Q: The target is a bacterial protein, the putative antitoxin component of a toxin-antitoxin system.

Target sequence: MTAEMQALISYRVEQADEALDSAQSLLERGNYRSVVNRAYYAMFYVVLALLAPMKQQTSRHAWVMTLFDRDFVKMGVFGKDFSRWLHEAFNLRQRSDYQELFTVPVEDAQTVLEHAQQFVAGVKTHITSQLSTSDAGD

Starting nanobody, numbered sequentially along the chain: EVQLVESGGGLVQTGDSLRLSCAASGSGFELRTFAWFRQAPGKQRELVARVGFLNVTTYADFAKVRFTISRDTAKQTVYLQMSSLRPEDTAVYYCAVKFLGRSYWGQGTQVTVSS

In silico complex, binder last:
Amino acid sequence: MTAEMQALISYRVEQADEALDSAQSLLERGNYRSVVNRAYYAMFYVVLALLAPMKQQTSRHAWVMTLFDRDFVKMGVFGKDFSRWLHEAFNLRQRSDYQELFTVPVEDAQTVLEHAQQFVAGVKTHITSQLSTSDAGD
Amino acid sequence: EVQLVESGGGLVQTGDSLRLSCAASGSGFELRTFAWFRQAPGKQRELVARVGFLNVTTYADFAKVRFTISRDTAKQTVYLQMSSLRPEDTAVYYCAVKFLGRSYWGQGTQVTVSS
């Protein structure tokens, strides 16, 4: 693992952590639509961190989700709940962005944030385990 | 819940070194971002140093040369090594942790640097 790659991974994880911070603050202020947005981006950014060693530098949301499903969920690295949470958050964010009168109930905002927290923690745990294995082999 | 316990503060003289410790409870130590902050009388709390995921560190400008943040996962402890201490470093030093959108703070430890 090069220092440049490690820095990129850390940057993407910081983006994810900052998005979770924002989502928590927005939830406390009752801005539930924005909670969904920030929670989705938290998951998106940590997947970008996960994909960095594979040299797939894309910000196209559909492709990122496809790679996550193909290379991690289908390979058994993560359970199907992680795929479902990512796709559900994406769809809810899309509805929130395009449907003027769409409202997000507090319960839905709380649920998507909880899923994002578990998702981010699980992906970070995996990244740590992979880097420890690589360091031992190096 | 995460609990943070700082130690290692005290009265020292200009030019001395001091190591602060912050013991953290709870799971997920290596996934967390830890930071040291300080607050001098009449001033706002300010960042001193941060250690995040993969041990990436960030320092305030005043700390870059003289202070080093580190952590020991086996002991679940974060350290702040302070060198060449000056009277303007006198403050209460706080350990903080941020994990998954939540922040927790220790009670603080007083560092006093005399001339």

A: All structures and binding changes here are computed predictions, not measurements.

Q: What do the binder mutations L31N, L54R and L100A do together?

A: They are predicted to weaken binding greatly. In the starting design, Leu31 in CDR1 rests against the target's Lys124 and makes a backbone hydrogen bond to it. Leu54 in CDR2 meets Gln6, Ile9 and Leu131, and Leu100 in CDR3 meets Leu20 and Gln117. The mutant has no reliable placement. Losing the leucines' nonpolar bulk probably hurts, but no single mutation can be blamed. The start remains the reference, the best design so far.

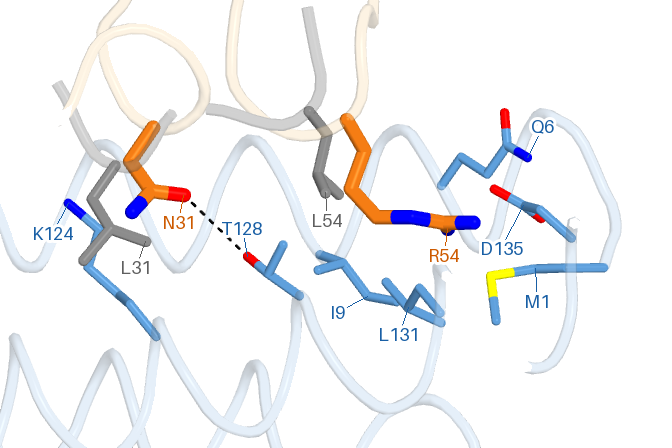
L54R and L31N near target residues including Gln6, Ile9, Lys124 and Leu131, with old side chains gray, new ones orange and target residues blue. These views use one predicted model apiece and draw its polar contacts as dashes; the description keeps to bonds found in a majority of the models.

Q: What about E30Y, L54F and G101F?

A: This design scores far below the reference and cannot be positioned with confidence. Originally, the binder's Glu30 grazes the target's Thr128, Gly101 skims Leu20, Asp21 and Gln24, and Leu54 lies against Ile9 and Leu131. Aromatic rings may crowd these places, though their separate effects are unknown. None is kept.

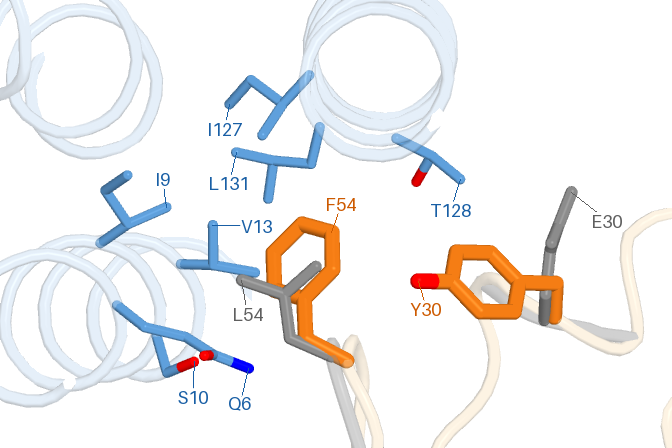
L54F and E30Y, laid onto the earlier pose, near the target's Ile9, Thr128 and Leu131.

Q: How does K98R, in CDR3, fare?

A: It is predicted to bind more tightly. The binder's Lys98 only brushes the target's Asp21, whereas Arg98 lies against it and forms salt bridges with both Glu14 and Asp21. Arginine's broad, charged tip seems well suited to spanning acidic residues along this helix. This becomes the reference.

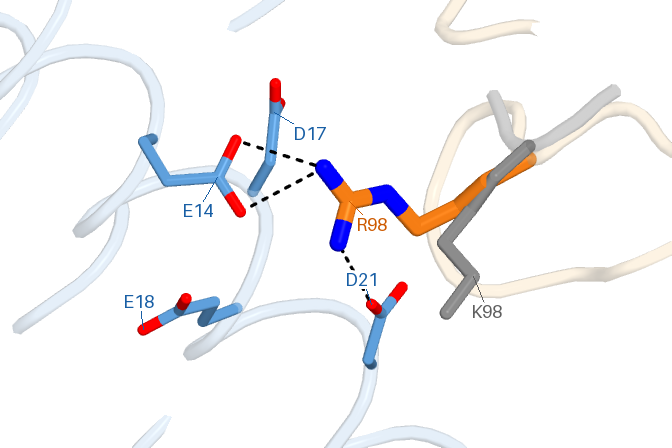
K98R beside the target's Glu14, Asp17, Glu18 and Asp21.

Q: And S103K, further along that loop?

A: That is a predicted gain, and it is carried forward. Neither serine nor lysine here touches the target consistently, and the binder's Leu54 loses its contact with the target's Gln6, so the contacts don't explain it. Added positive charge near an acidic surface is one possibility.

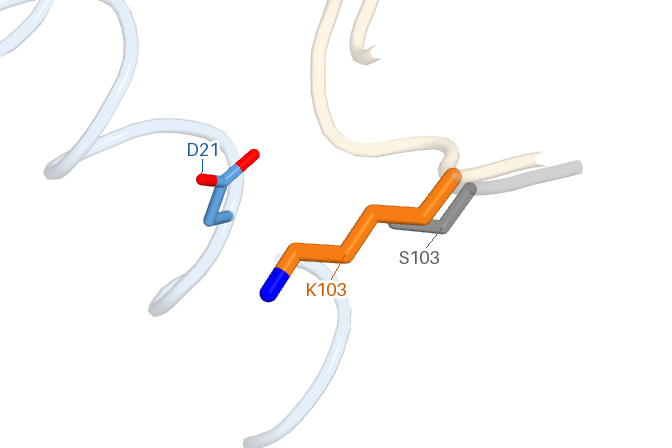
S103K with the target's Asp21.

Q: What happens next door with R102G?

A: It is predicted to impair binding. The binder's Arg102 has no lasting contact, while Gly102 just reaches the target's Asp21. In CDR2, Phe53 gains contact with the target's Ile9, and Leu54 regains Gln6. These additions don't account for a loss, which might reflect the missing charge or a floppier loop. Arg102 stays.

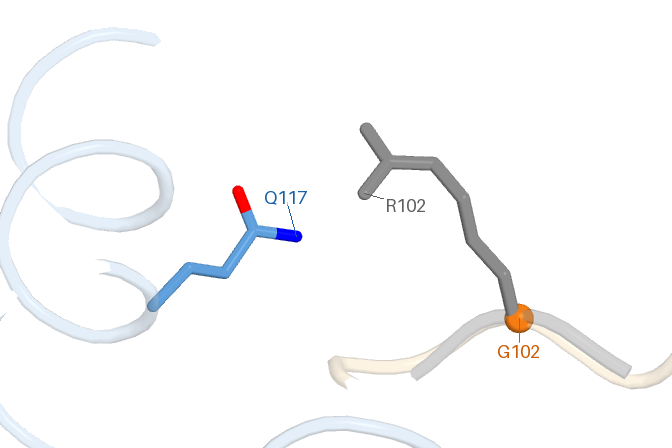
R102G with the target's Gln117.

Q: Does N55D in CDR2 change anything?

A: Predicted binding is about the same. Neither asparagine nor aspartate at this binder position engages the target steadily, so the new negative charge has no obvious partner. The reference is unchanged.

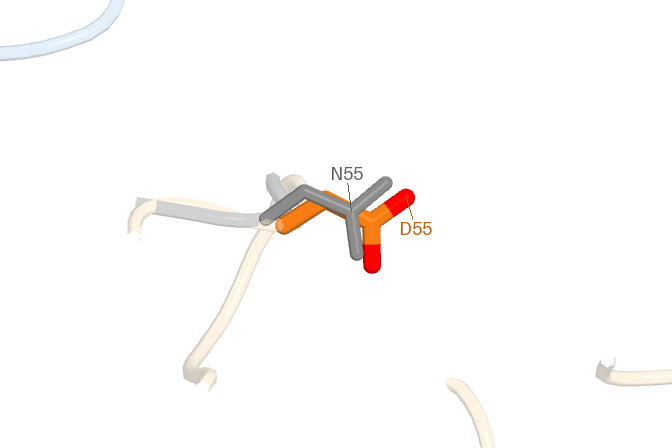
N55D, with no target residue close enough to be drawn.

Q: What if N55D comes with R32K and F34Y in CDR1?

A: The combination is predicted to strengthen binding, and all three enter the reference. None of these binder positions holds a steady target contact before or after, so any benefit is presumably indirect, perhaps through loop shape. N55D makes little difference alone, but the contributions within this combination cannot be separated.

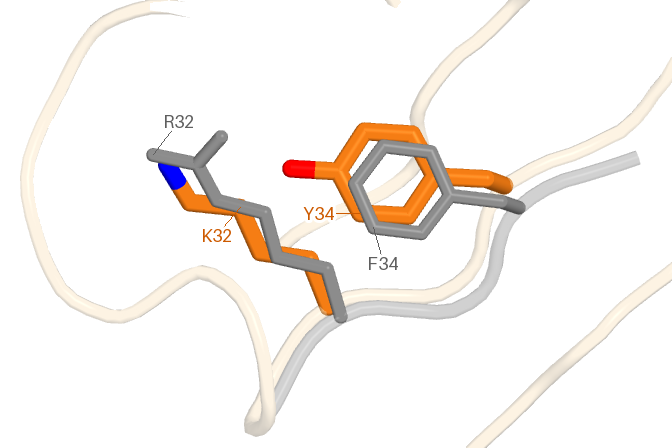
R32K and F34Y, with no target residue close enough to be drawn.

Q: What does the reversal R98K do in this background?

A: It is predicted to bind more weakly. The binder's Arg98 forms salt bridges with the target's Glu14 and Asp21 and also leans on Asp17. Lys98 holds on to Asp21 alone. Since both residues are positive, the comparison suggests that arginine's reach and shape matter beyond its charge. Arg98 is retained.

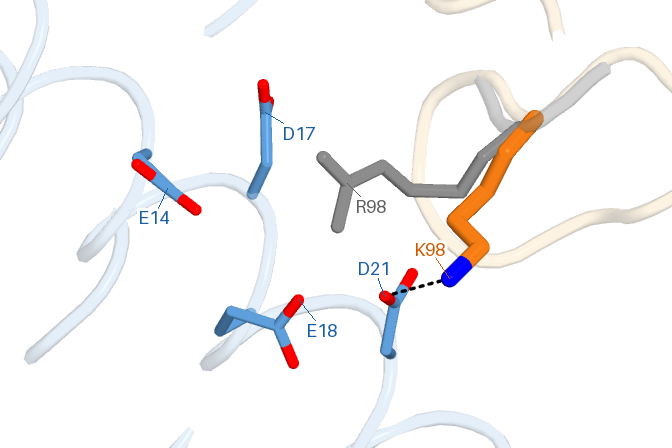
R98K facing the target's Glu14, Asp17, Glu18 and Asp21.

Q: How about F99W in CDR3?

A: It is predicted to improve binding. The binder's Phe99 hardly reaches the target's Ala121, while Trp99 settles against it. Alanine's small side chain leaves room on a helix surface, which the larger ring plausibly covers better. Trp99 joins the reference.

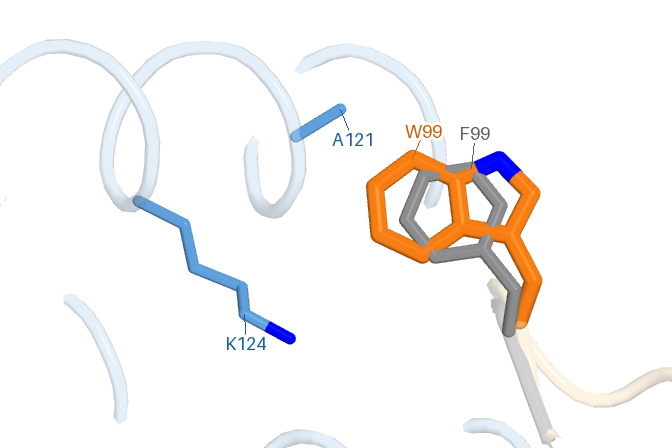
F99W near the target's Ala121 and Lys124.

Q: What comes of F53S, L54E and W99F together?

A: A large predicted loss, with no dependable binding arrangement. In the reference, the binder's Phe53 contacts the target's Val13, Lys124, Ile127 and Thr128, Leu54 contacts Ile9 and Leu131, and Trp99 covers Ala121. A small polar serine and a charged glutamate probably suit that largely hydrophobic patch poorly, and W99F undoes an earlier predicted gain. Their shares are unresolved, and all are dropped.

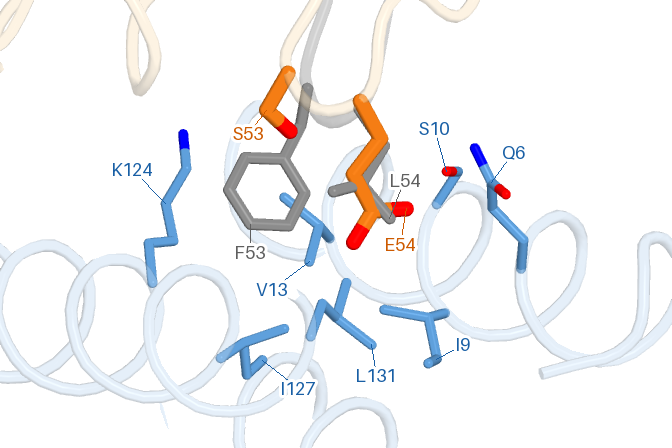
F53S and L54E, laid onto the earlier pose, near the target's Ile9, Val13, Ile127 and Leu131.

Q: And L54M alone?

A: It scores about level with the reference. The binder's Met54 keeps leucine's contacts with the target's Ile9 and Leu131 and adds Gln6 and Ser10, while neighbouring Phe53 loses Thr128. A flexible nonpolar chain of similar size appears to serve equally well, and touching more residues brings no clear predicted benefit. Leu54 stays.

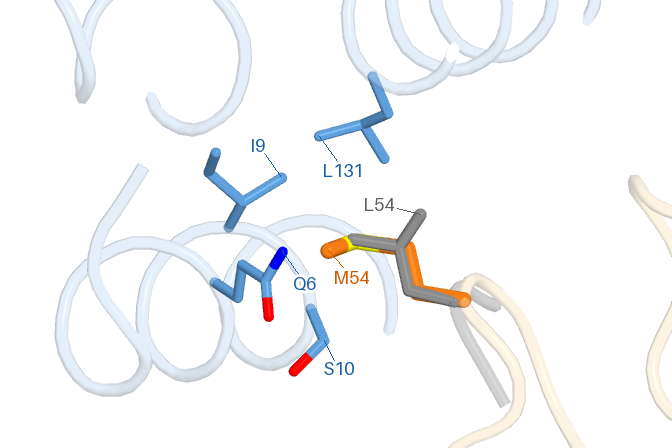
L54M among the target's Gln6, Ile9, Ser10 and Leu131.

Q: What is the effect of G101P in CDR3?

A: It is predicted to impair binding severely. The binder's Gly101 lightly skims the target's Leu20, Asp21 and Gln24. Pro101 presses on Gln24, and Phe53 picks up Ile9, but Trp99 and Leu100 both lose the target's Ala121, and Leu100 loses its backbone hydrogen bond to Gln117. Proline's constrained backbone probably reshapes the loop and displaces its neighbours. Glycine is kept.

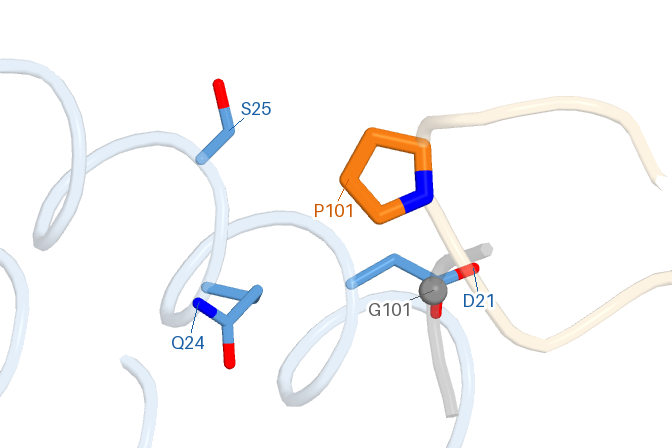
G101P, with the old binder laid onto the new pose, near the target's Asp21, Gln24 and Ser25.

Q: How does L31Y in CDR1 compare?

A: It scores far below the reference, so Leu31 remains. That leucine lies along the target's Lys124 and hydrogen-bonds to it through the backbone. With tyrosine, the predictions give no trustworthy complex to inspect. Leucine may fit the nonpolar stem of the lysine in a way that a bulky ring with a polar tip cannot.

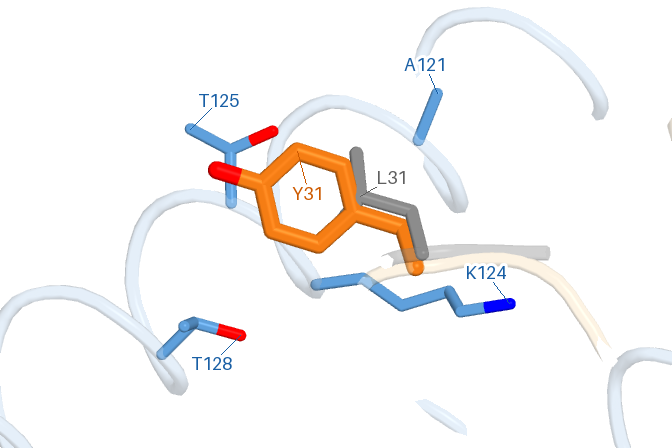
L31Y near the target's Ala121, Lys124, Thr125 and Thr128.

Q: What about L100F in CDR3?

A: Binding is predicted to be much weaker. The binder's Leu100 contacts the target's Leu20, Gln117 and Ala121, with a backbone hydrogen bond to Gln117. Phe100 preserves both interactions with Gln117 but loses Leu20 and Ala121. Being hydrophobic seems insufficient here, as a flat ring apparently cannot sit where branched leucine does. The reference stands.

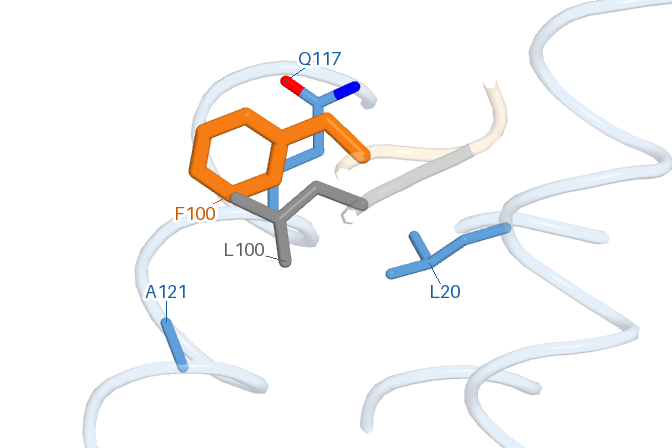
L100F beside the target's Leu20, Gln117 and Ala121.

Q: Does V56T in CDR2 matter?

A: It leaves predicted binding essentially unchanged. The binder's Val56 rests against the target's Ser10, and the similarly shaped but more polar threonine touches it only faintly. That contact probably contributes little. Valine stays in the reference.

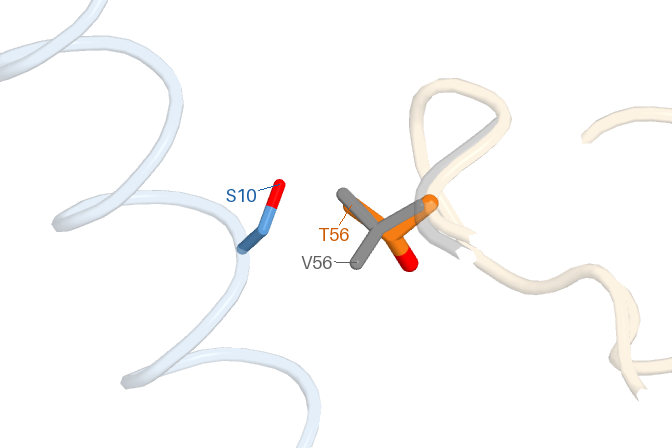
V56T next to the target's Ser10.

Q: What does L100Y do?

A: It brings a large predicted loss and is set aside. The binder's Tyr100 still touches the target's Gln117, but lacks leucine's backbone hydrogen bond and its contacts with Leu20 and Ala121. Trp99 also loses Ala121, and Phe53 loses Thr128. As with phenylalanine, the ring seems a poor fit, and here the disturbance spreads further.

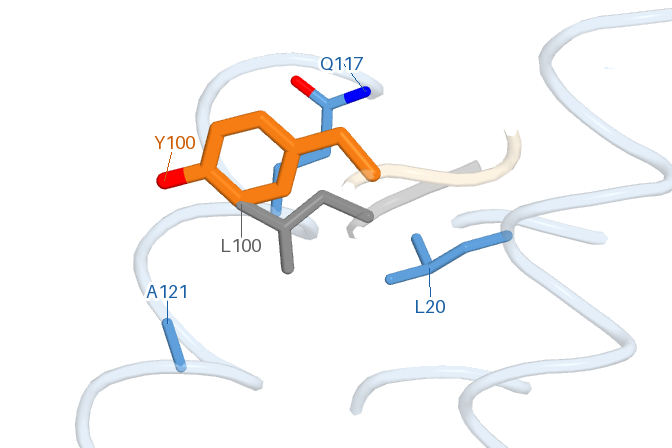
L100Y with the target's Leu20, Gln117 and Ala121.

Q: And L100G?

A: It is predicted to weaken binding sharply. The binder's Gly100 keeps the backbone hydrogen bond to the target's Gln117, but has no side chain to lay against Leu20, Gln117 or Ala121. A new contact between the binder's Arg102 and the target's Gln24 does not compensate. With both larger and smaller residues faring poorly, leucine's particular fit looks important, and it is retained.

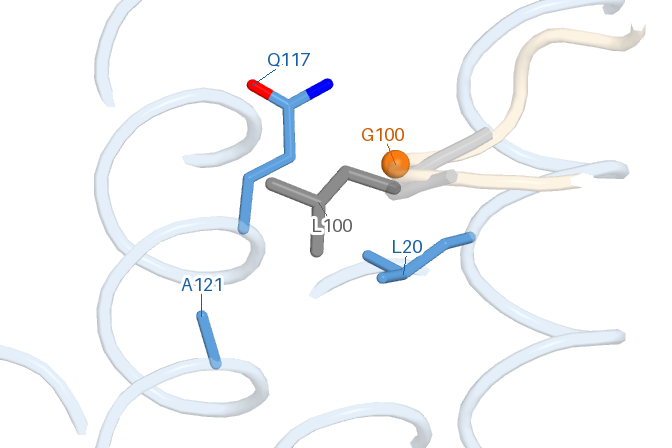
L100G near the target's Leu20, Gln117 and Ala121.

Q: How does F53R in CDR2 fare?

A: It falls far below the reference in predicted binding, and its position on the target is uncertain. The binder's Phe53 normally sits among the target's Val13, Lys124, Ile127 and Thr128. Arginine would put a positive charge against hydrophobic residues and beside a lysine, both likely unfavorable. Phe53 stays.

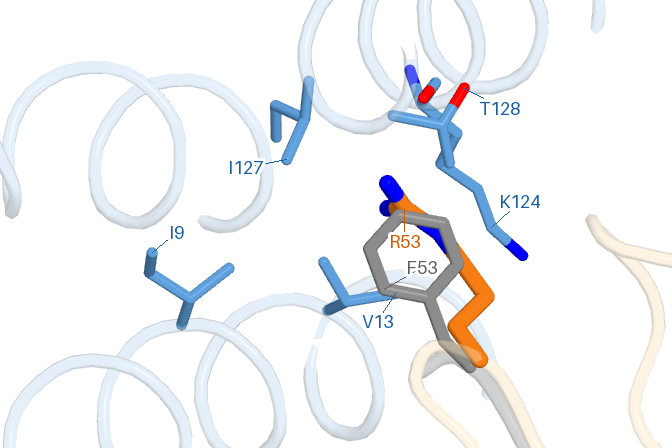
F53R, laid onto the earlier pose, near the target's Ile9, Val13, Lys124, Ile127 and Thr128.

Q: Which design is best overall?

A: The one carrying R32K, F34Y, N55D, K98R, F99W and S103K. It is predicted to bind far more tightly than the start, and its interface is modelled with confidence.

Final sequence: EVQLVESGGGLVQTGDSLRLSCAASGSGFELKTYAWFRQAPGKQRELVARVGFLDVTTYADFAKVRFTISRDTAKQTVYLQMSSLRPEDTAVYYCAVRWLGRKYWGQGTQVTVSS

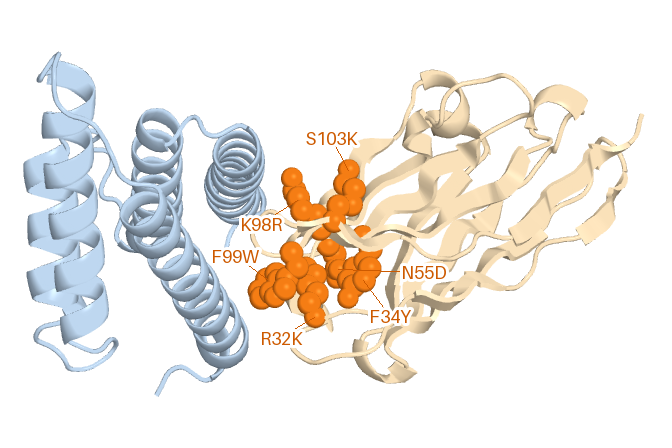
The whole final complex, with the target pale blue, the binder pale orange and side chains that differ from the start as orange spheres.

Q: What does this target want from a binder?

A: The predictions favor well-fitted nonpolar side chains against its helices, together with a positive charge at its acidic stretch. In CDR1, that means Leu31 along the target's Lys124. In CDR2, it means aromatic Phe53 against the target's Val13, Lys124, Ile127 and Thr128, and leucine or methionine at 54 against Ile9 and Leu131. Binder positions 55 and 56 tolerate the conservative changes tried.

In CDR3, the predictions favor Arg98, which in the final design forms salt bridges with the target's Glu14, Asp17 and Asp21. They also favor the large ring of Trp99 over the target's Ala121, and Leu100 against Leu20, Gln117 and Ala121, with flexible Gly101 beside it. The binder's Arg102 and Lys103 are preferred too, although direct contacts don't explain why.

The changes they disfavor are tyrosine at binder position 31, arginine at 53, lysine at 98, an aromatic ring or glycine at 100, proline at 101 and glycine at 102.